The target was a nucleotidyltransferase domain-containing protein from Sedimentibacter.

Target sequence: MINSILINYKLINELKIHENLKEDILKCVQIIVAERIPIKKIGLFGSCSRGEANATSDIDLVVITNHQTTRVERGLIFDAVNCIDLNTKCDIVFYTDEQLISSSRWFEKSIKENVIWIGGI

Starting minibinder sequence: PPPPVSPALVALFRRLARRLSRDPDYFARFYGDIEDLTPEEIAEVLSRSETMREKLRRFAAELA

Backbone model:
Amino acid sequence: MINSILINYKLINELKIHENLKEDILKCVQIIVAERIPIKKIGLFGSCSRGEANATSDIDLVVITNHQTTRVERGLIFDAVNCIDLNTKCDIVFYTDEQLISSSRWFEKSIKENVIWIGGI
Amino acid sequence: PPPPVSPALVALFRRLARRLSRDPDYFARFYGDIEDLTPEEIAEVLSRSETMREKLRRFAAELA
């Protein structure tokens, strides 16, 4: 099932990060939401979400889907993002709500603590 | 449904995937997810991704 995703352009514009990173975030999010996977919401985490990013910081995105993504689905998204012109690099991780919410692992906890949801249903 | 892919095309796709997965860029680790796709999965990728079809065509031309 493909869902309509509303991108929070105002929130992205108001982030306290370099303008180049805001442009890259928007480009990546627009590509991701155009893919034929059942995306529920998209969040920003890592240094950009913590206000610690500099001009060369990577972009870290978490994509929440309605079901576990397959490696074909992830490959299609990674290939599409790889083909756009970015000022920096974009890393993307995928979870269902249950996978992220219920995880006790350090990495998923760090995402939950700092994520800024920038798009969703 | 997409047509079946030949064993030769499967082999070519896997060679391309291995090449892409060895790129030191952070995208390289995600191409590793597709390095071992089944023939059916490869057919799905090639039917859904014009970008991957073009990469494969260019890769094949390089080998010719």

All structures, and every gain, loss or tie described here, were computed rather than measured.

## Variant 1: D25R

In the D25R variant, the predicted interaction with the target was preserved. Neither aspartate nor arginine at this site in binder helix 2 kept a target contact, which may explain why reversing the charge mattered little. The binder's Tyr31 gained a hydrogen bond to the backbone of target Gly75, but the starting design remained the current lead.

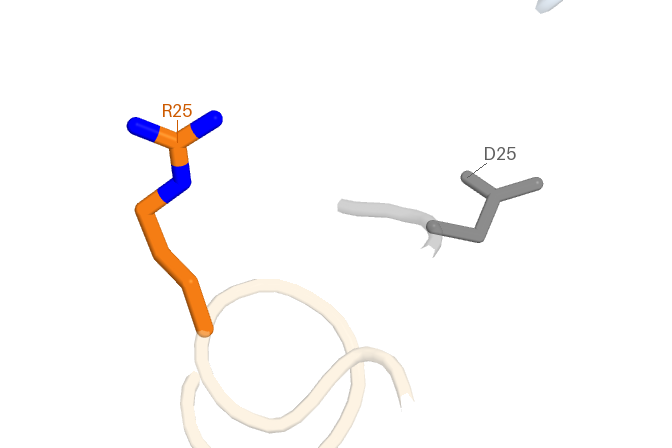
D25R, with the old binder laid onto the new pose: old side chain gray, new one orange, and no target residue (blue elsewhere) near enough to draw. These views use one predicted model apiece and draw its polar contacts as dashes; a bond that most other predictions lack is treated as absent in the text.

## Variant 2: F27A/F30Y

With F27A/F30Y present, the binder's grip was expected to stay about the same, and the pair was not kept. In helix 2, Phe27 had rested against target Asn82 and Phe30 against target Phe78. The variant could not be placed reliably, so it was unclear how losing one ring and adding a hydroxyl to the other were tolerated.

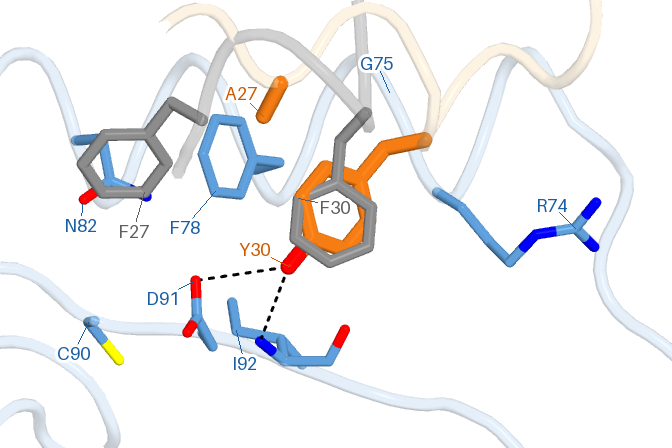
F27A/F30Y beside target residues including Phe78, Asn82 and Asp91.

## Variant 3: D33Q

Under D33Q, modelled binding was essentially unaffected, and the current lead stayed. The binder's loop residue Asp33 had only grazed target Arg71, and the neutral glutamine made no lasting contact. Binder Arg29, Tyr31 and Ser49 gained hydrogen bonds to target Arg74, Gly75 and Asp79 respectively, without a net benefit.

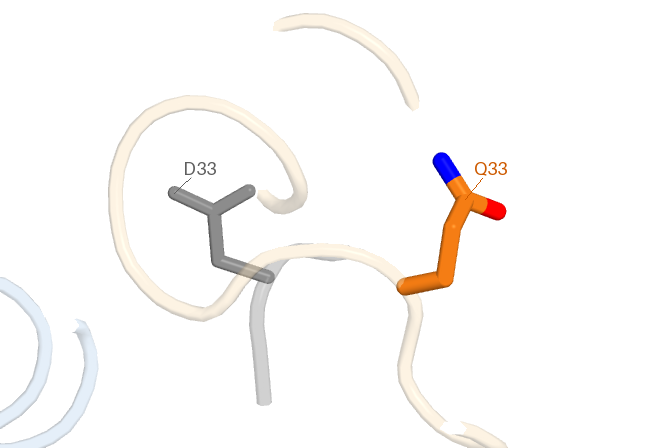
D33Q, with the old binder laid onto the new pose and no target residue within drawing range.

## Variant 4: L37K/E41T

L37K/E41T was predicted to be a setback and was dropped. The binder's Leu37 had leaned on target Arg71, while Glu41, in helix 3, formed a salt bridge with that arginine and touched target Val72. No dependable pose emerged, but removing a negative charge and adding a positive one beside an arginine was plausibly unfavorable.

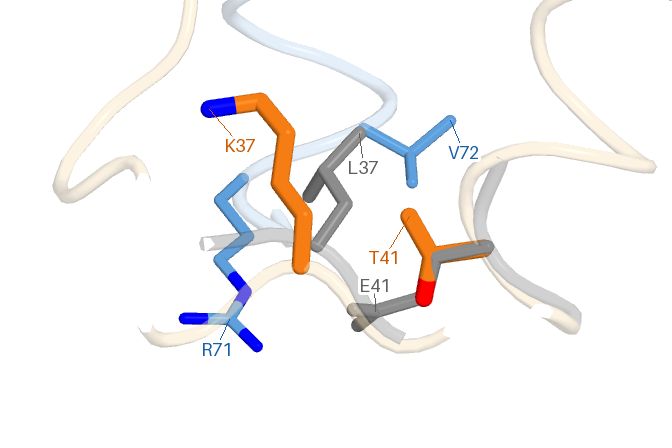
L37K/E41T laid onto the earlier design's pose, with target Arg71 and Val72.

## Variant 5: Y26M/Y31M

Computed binding by the Y26M/Y31M variant resembled that of the current lead, which was retained. In binder helix 2, Tyr26 had no stable partner and Tyr31 only brushed target Asp79. Such light involvement may explain why flexible methionines could stand in for the rings, although the new pose was uncertain.

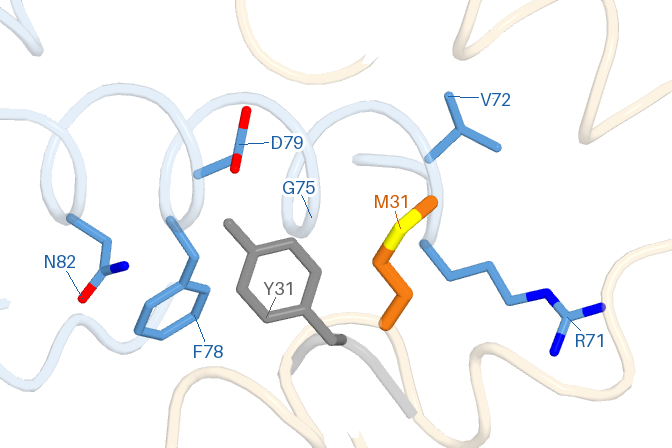
Y31M near target residues including Gly75, Phe78 and Asp79.

## Variant 6: L20I/K55R

In the L20I/K55R variant, the predicted interaction was strengthened, making it the current lead. Binder position 20, in helix 1, held no steady contact with either side chain. In helix 4, Arg55 kept the salt bridge that Lys55 had made with target Asp79. Arginine's guanidinium can offer a carboxylate paired hydrogen bonds, a possible source of the gain, but neither replacement was tested alone.

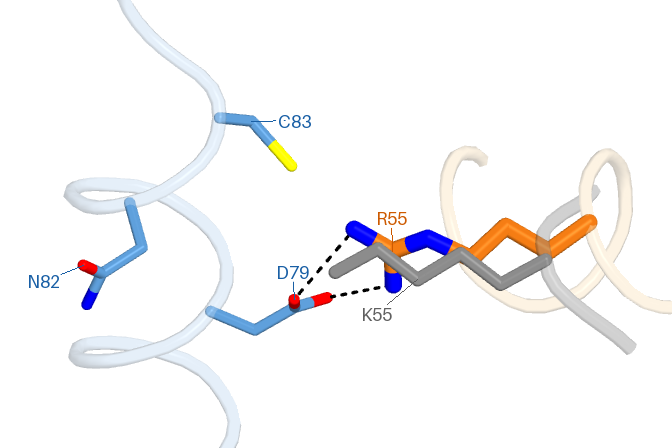
K55R with target Asp79, Asn82 and Cys83.

## Variant 7: R29E/F30R

With R29E/F30R in place, the binder's hold was expected to loosen sharply, and the pair was discarded. The binder's Phe30 had nestled against target Phe78, Asp91, Ile92 and Val93, while Arg29 lightly touched Asp91. The new pose was unresolved. A glutamate near that aspartate and a charge on a largely hydrophobic patch could both have been costly.

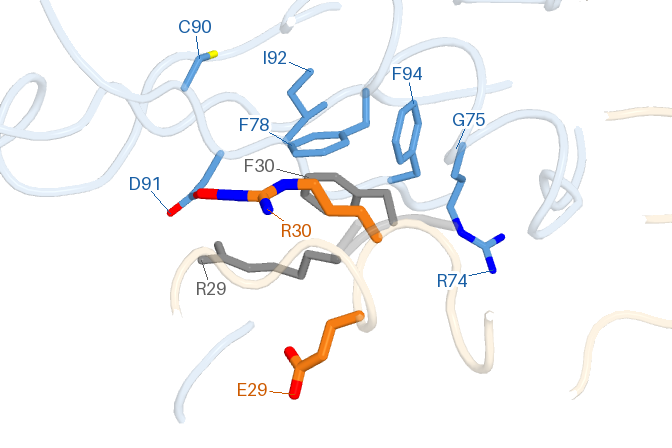
R29E/F30R near target residues including Arg74, Phe78, Asp91 and Ile92.

## Variant 8: R55Y

Under R55Y, predicted binding was far worse, so the binder kept Arg55. Tyrosine is uncharged and could not reproduce the salt bridge to target Asp79. Although its own contacts could not be established, this single replacement suggested that the site preferred a flexible, positive side chain.

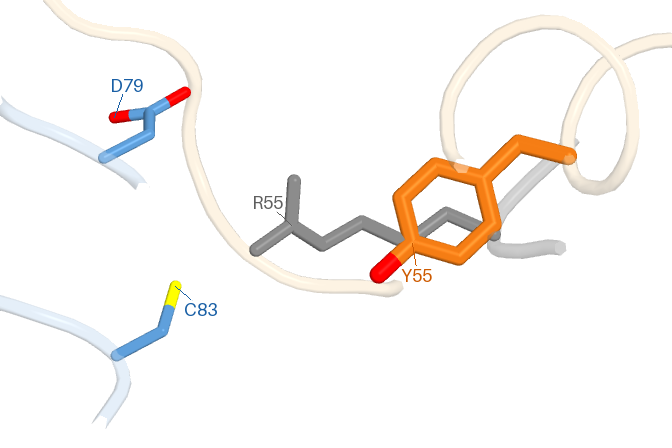
R55Y with target Asp79 and Cys83.

## Variant 9: F27Y/V45L

F27Y/V45L was a large computed setback and was not adopted. The binder's Phe27 had skimmed target Phe78 and Asn82, and Val45, in helix 3, sat against target Val72 and Leu76. The larger leucine may have crowded that patch, or the new hydroxyl may have fitted poorly. No trustworthy pose was available to distinguish these possibilities.

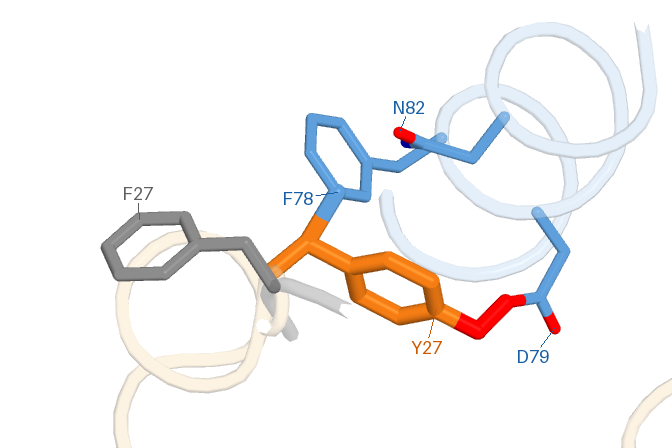
F27Y with target Phe78, Asp79 and Asn82.

## Variant 10: R48P/T51L

Predicted binding by the R48P/T51L variant fell far behind that of the current lead. The binder's Arg48 had lain against target Leu76, and Thr51 just reached target Asp79 and Cys83. Proline lacks a backbone amide hydrogen and may have distorted helix 3, while leucine added nonpolar bulk near an acid. The variant's placement was too uncertain to confirm either idea.

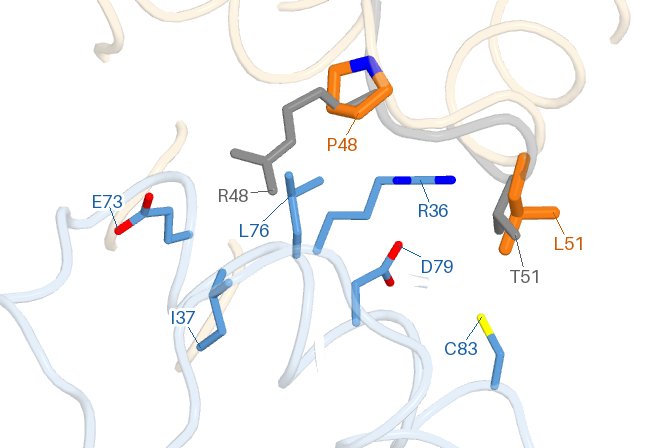
R48P/T51L laid onto the earlier design's pose, near target residues including Arg36, Leu76, Asp79 and Cys83.

## Variant 11: L37V/E41I

In the L37V/E41I variant, the modelled interaction was greatly weakened, and the pair was rejected. Valine shortened the binder side chain resting on target Arg71, and isoleucine removed the charge that had paired with it. The new contacts were undetermined, but as in variant 4, loss of the salt bridge was a plausible contributor.

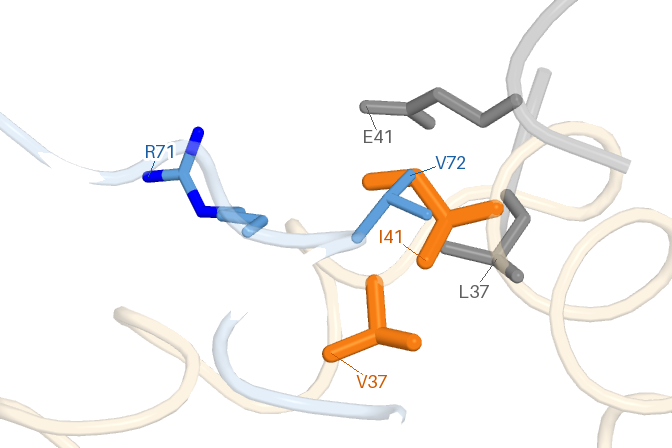
L37V/E41I with target Arg71 and Val72.

## Variant 12: F30Y/E41Q

With F30Y/E41Q present, the binder's hold was predicted to slacken greatly, leaving the current lead in place. Glutamine kept roughly the shape of binder Glu41 without its charge for target Arg71, and tyrosine added a hydroxyl by the target's Phe78 patch. No reliable pose resulted. F30Y had been tolerated in variant 2, casting suspicion on E41Q, though the different background left this unproven.

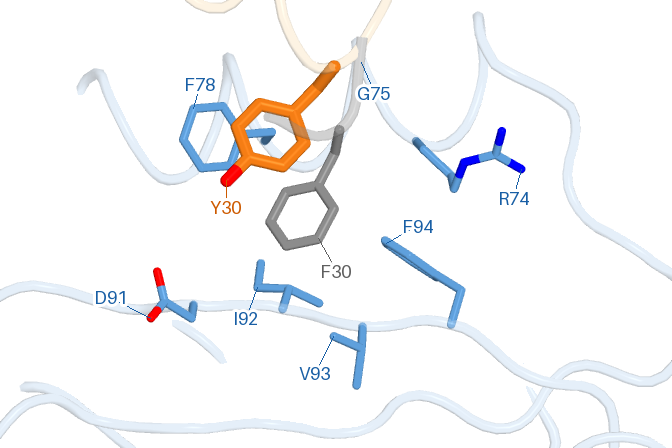
F30Y near target residues including Phe78, Asp91, Ile92 and Val93.

## Variant 13: F27L/F30A

Under F27L/F30A, computed binding was better, and the variant became the current lead. The binder's Leu27 settled against target Asp79, where Phe27 had only skimmed Phe78 and Asn82. Ala30 gave up the ring's contacts with target Asp91, Ile92 and Val93, but kept Phe78 and gained a backbone-to-backbone hydrogen bond with Gly75. Binder Tyr31 also reached target Val72. Together, the smaller side chains may have let helix 2 approach more closely.

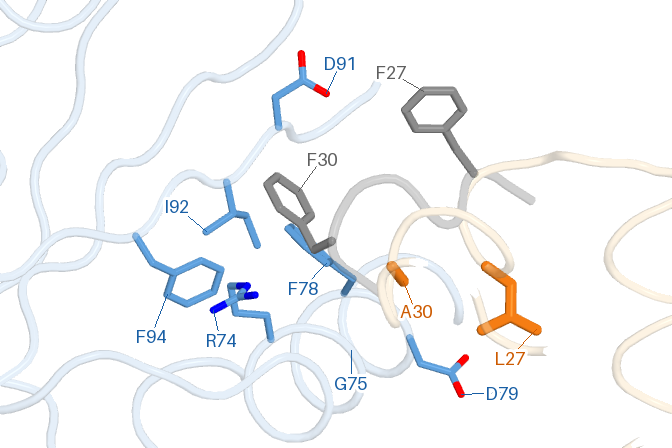
F27L/F30A near target residues including Gly75, Phe78 and Asp79.

## Variant 14: A17L/D36S

A17L/D36S was predicted to be a major setback and was set aside. Binder position 17, in helix 1, stayed without a steady contact. In the loop, Ser36 retained the backbone hydrogen bond to target Arg71 and added another to it. Binder Arg29 gained a salt bridge with target Asp91, while Tyr31 lost target Val72. These contacts did not explain so large a drop, though less negative charge near Arg71 may have contributed.

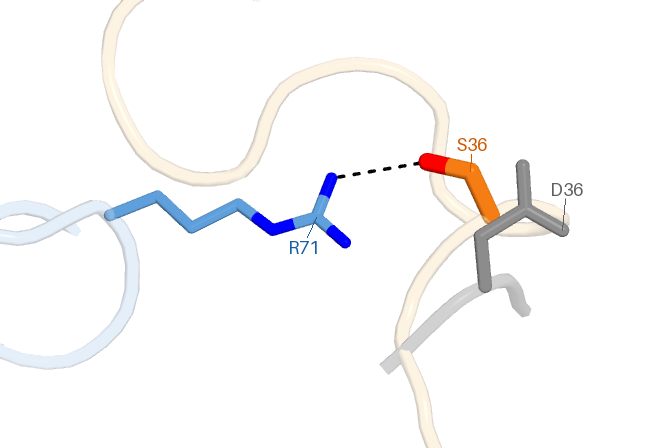
D36S with target Arg71.

## Variant 15: A30Q

Modelled binding by the A30Q variant trailed that of the current lead by a wide margin. The binder's Ala30 had touched target Phe78 while its backbone bonded to target Gly75. The variant could not be positioned with confidence, but a longer, polar side chain probably suited this close approach poorly.

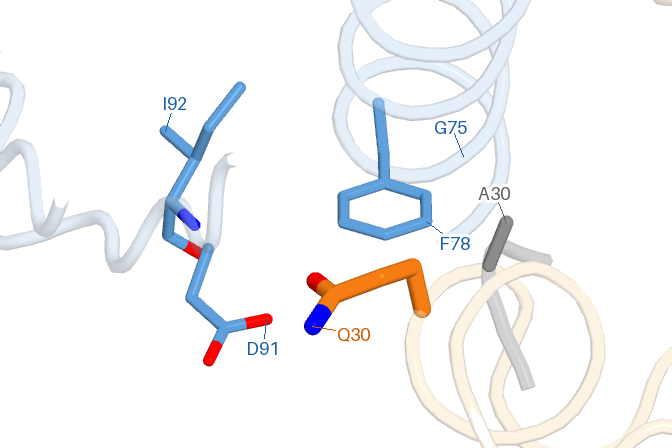
A30Q with target Gly75, Phe78, Asp91 and Ile92.

## Variant 16: A17L/D25R

In the A17L/D25R variant, the predicted interaction was strengthened, and both replacements were carried forward. The binder's Leu17 now grazed target Asp79, while position 25 still had no stable partner.

The pose shifted, however. Binder Ile20 met target Asn82, Arg22 hydrogen-bonded to the backbone of target Ile84, and Asp23 formed a salt bridge with target Lys89. In exchange, binder Tyr26 lost target Asn82, Tyr31 lost target Val72, and Arg55 lost its salt bridge to target Asp79. Each replacement had appeared earlier in a variant that brought no gain, so the benefit probably depended on their combination or background.

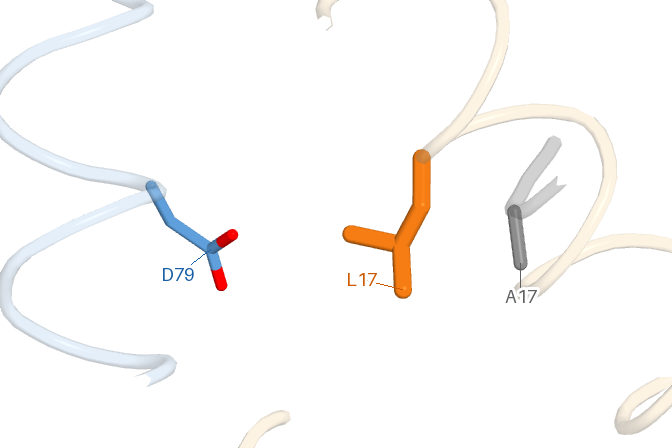
A17L with target Asp79, the old binder laid onto the new pose.

## Variant 17: V10A

With V10A present, the binder's hold was expected to tighten greatly, and the replacement was kept. Neither valine nor alanine at this helix 1 site made a lasting target contact, so contacts did not explain the gain. Alanine favors helices more than valine does and may have steadied the binder's fold.

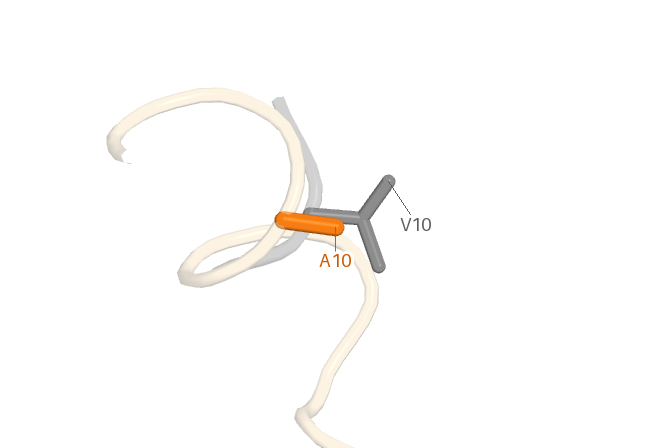
V10A, with no target residue close enough to draw.

## The resulting design

The best design overall carried V10A/A17L/L20I/D25R/F27L/F30A/K55R. It was predicted to bind far better than the start, with a confidently modelled interface.

Final sequence: PPPPVSPALAALFRRLLRRISRDPRYLARAYGDIEDLTPEEIAEVLSRSETMRERLRRFAAELA

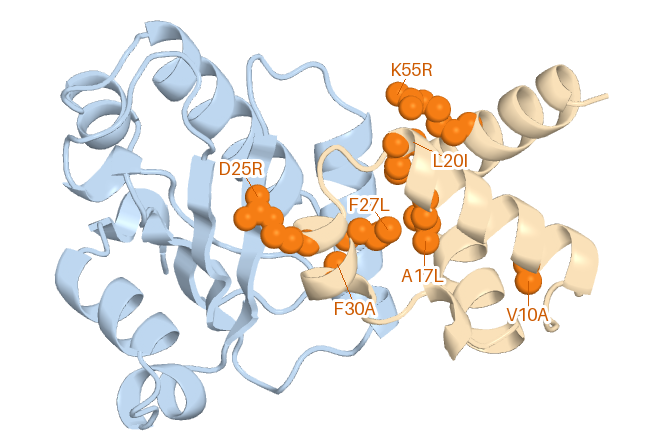
The whole final complex, with the target pale blue, the binder pale orange and side chains that differ from the start as orange spheres.

## What the target wanted

The predictions favored acidic and hydrophobic residues around target Arg71, Val72 and Leu76. The binder's Glu41 supplied the salt bridge, Asp36 a backbone hydrogen bond, and Leu37, Glu44, Val45 and Arg48 the packing. Against target Phe78, they favored the compact pair Leu27 and Ala30, alongside Tyr31, which hydrogen-bonded to target Asp79.

Toward the target's strand, the final model paired opposite charges: binder Asp23 with target Lys89, and binder Arg29 with target Asp91. The binder's Tyr26 lay along that strand and bonded to target Asp58, while Arg22 bonded to the backbone of target Leu86 and Thr88. Binder Ile20, Thr51, Met52 and Arg55 covered target Asp79, Asn82 and Cys83, with the arginine now bonding to the Cys83 backbone. Outside the interface, alanine was preferred to valine at binder position 10.

The clearest things to avoid in the binder, by these predictions, were tyrosine at 55 and glutamine at 30, each tested alone. Paired replacements also argued, less directly, against removing the acids at 36 or 41, changing Leu37, enlarging Val45, putting proline at 48, or combining an acid at 29 with arginine at 30.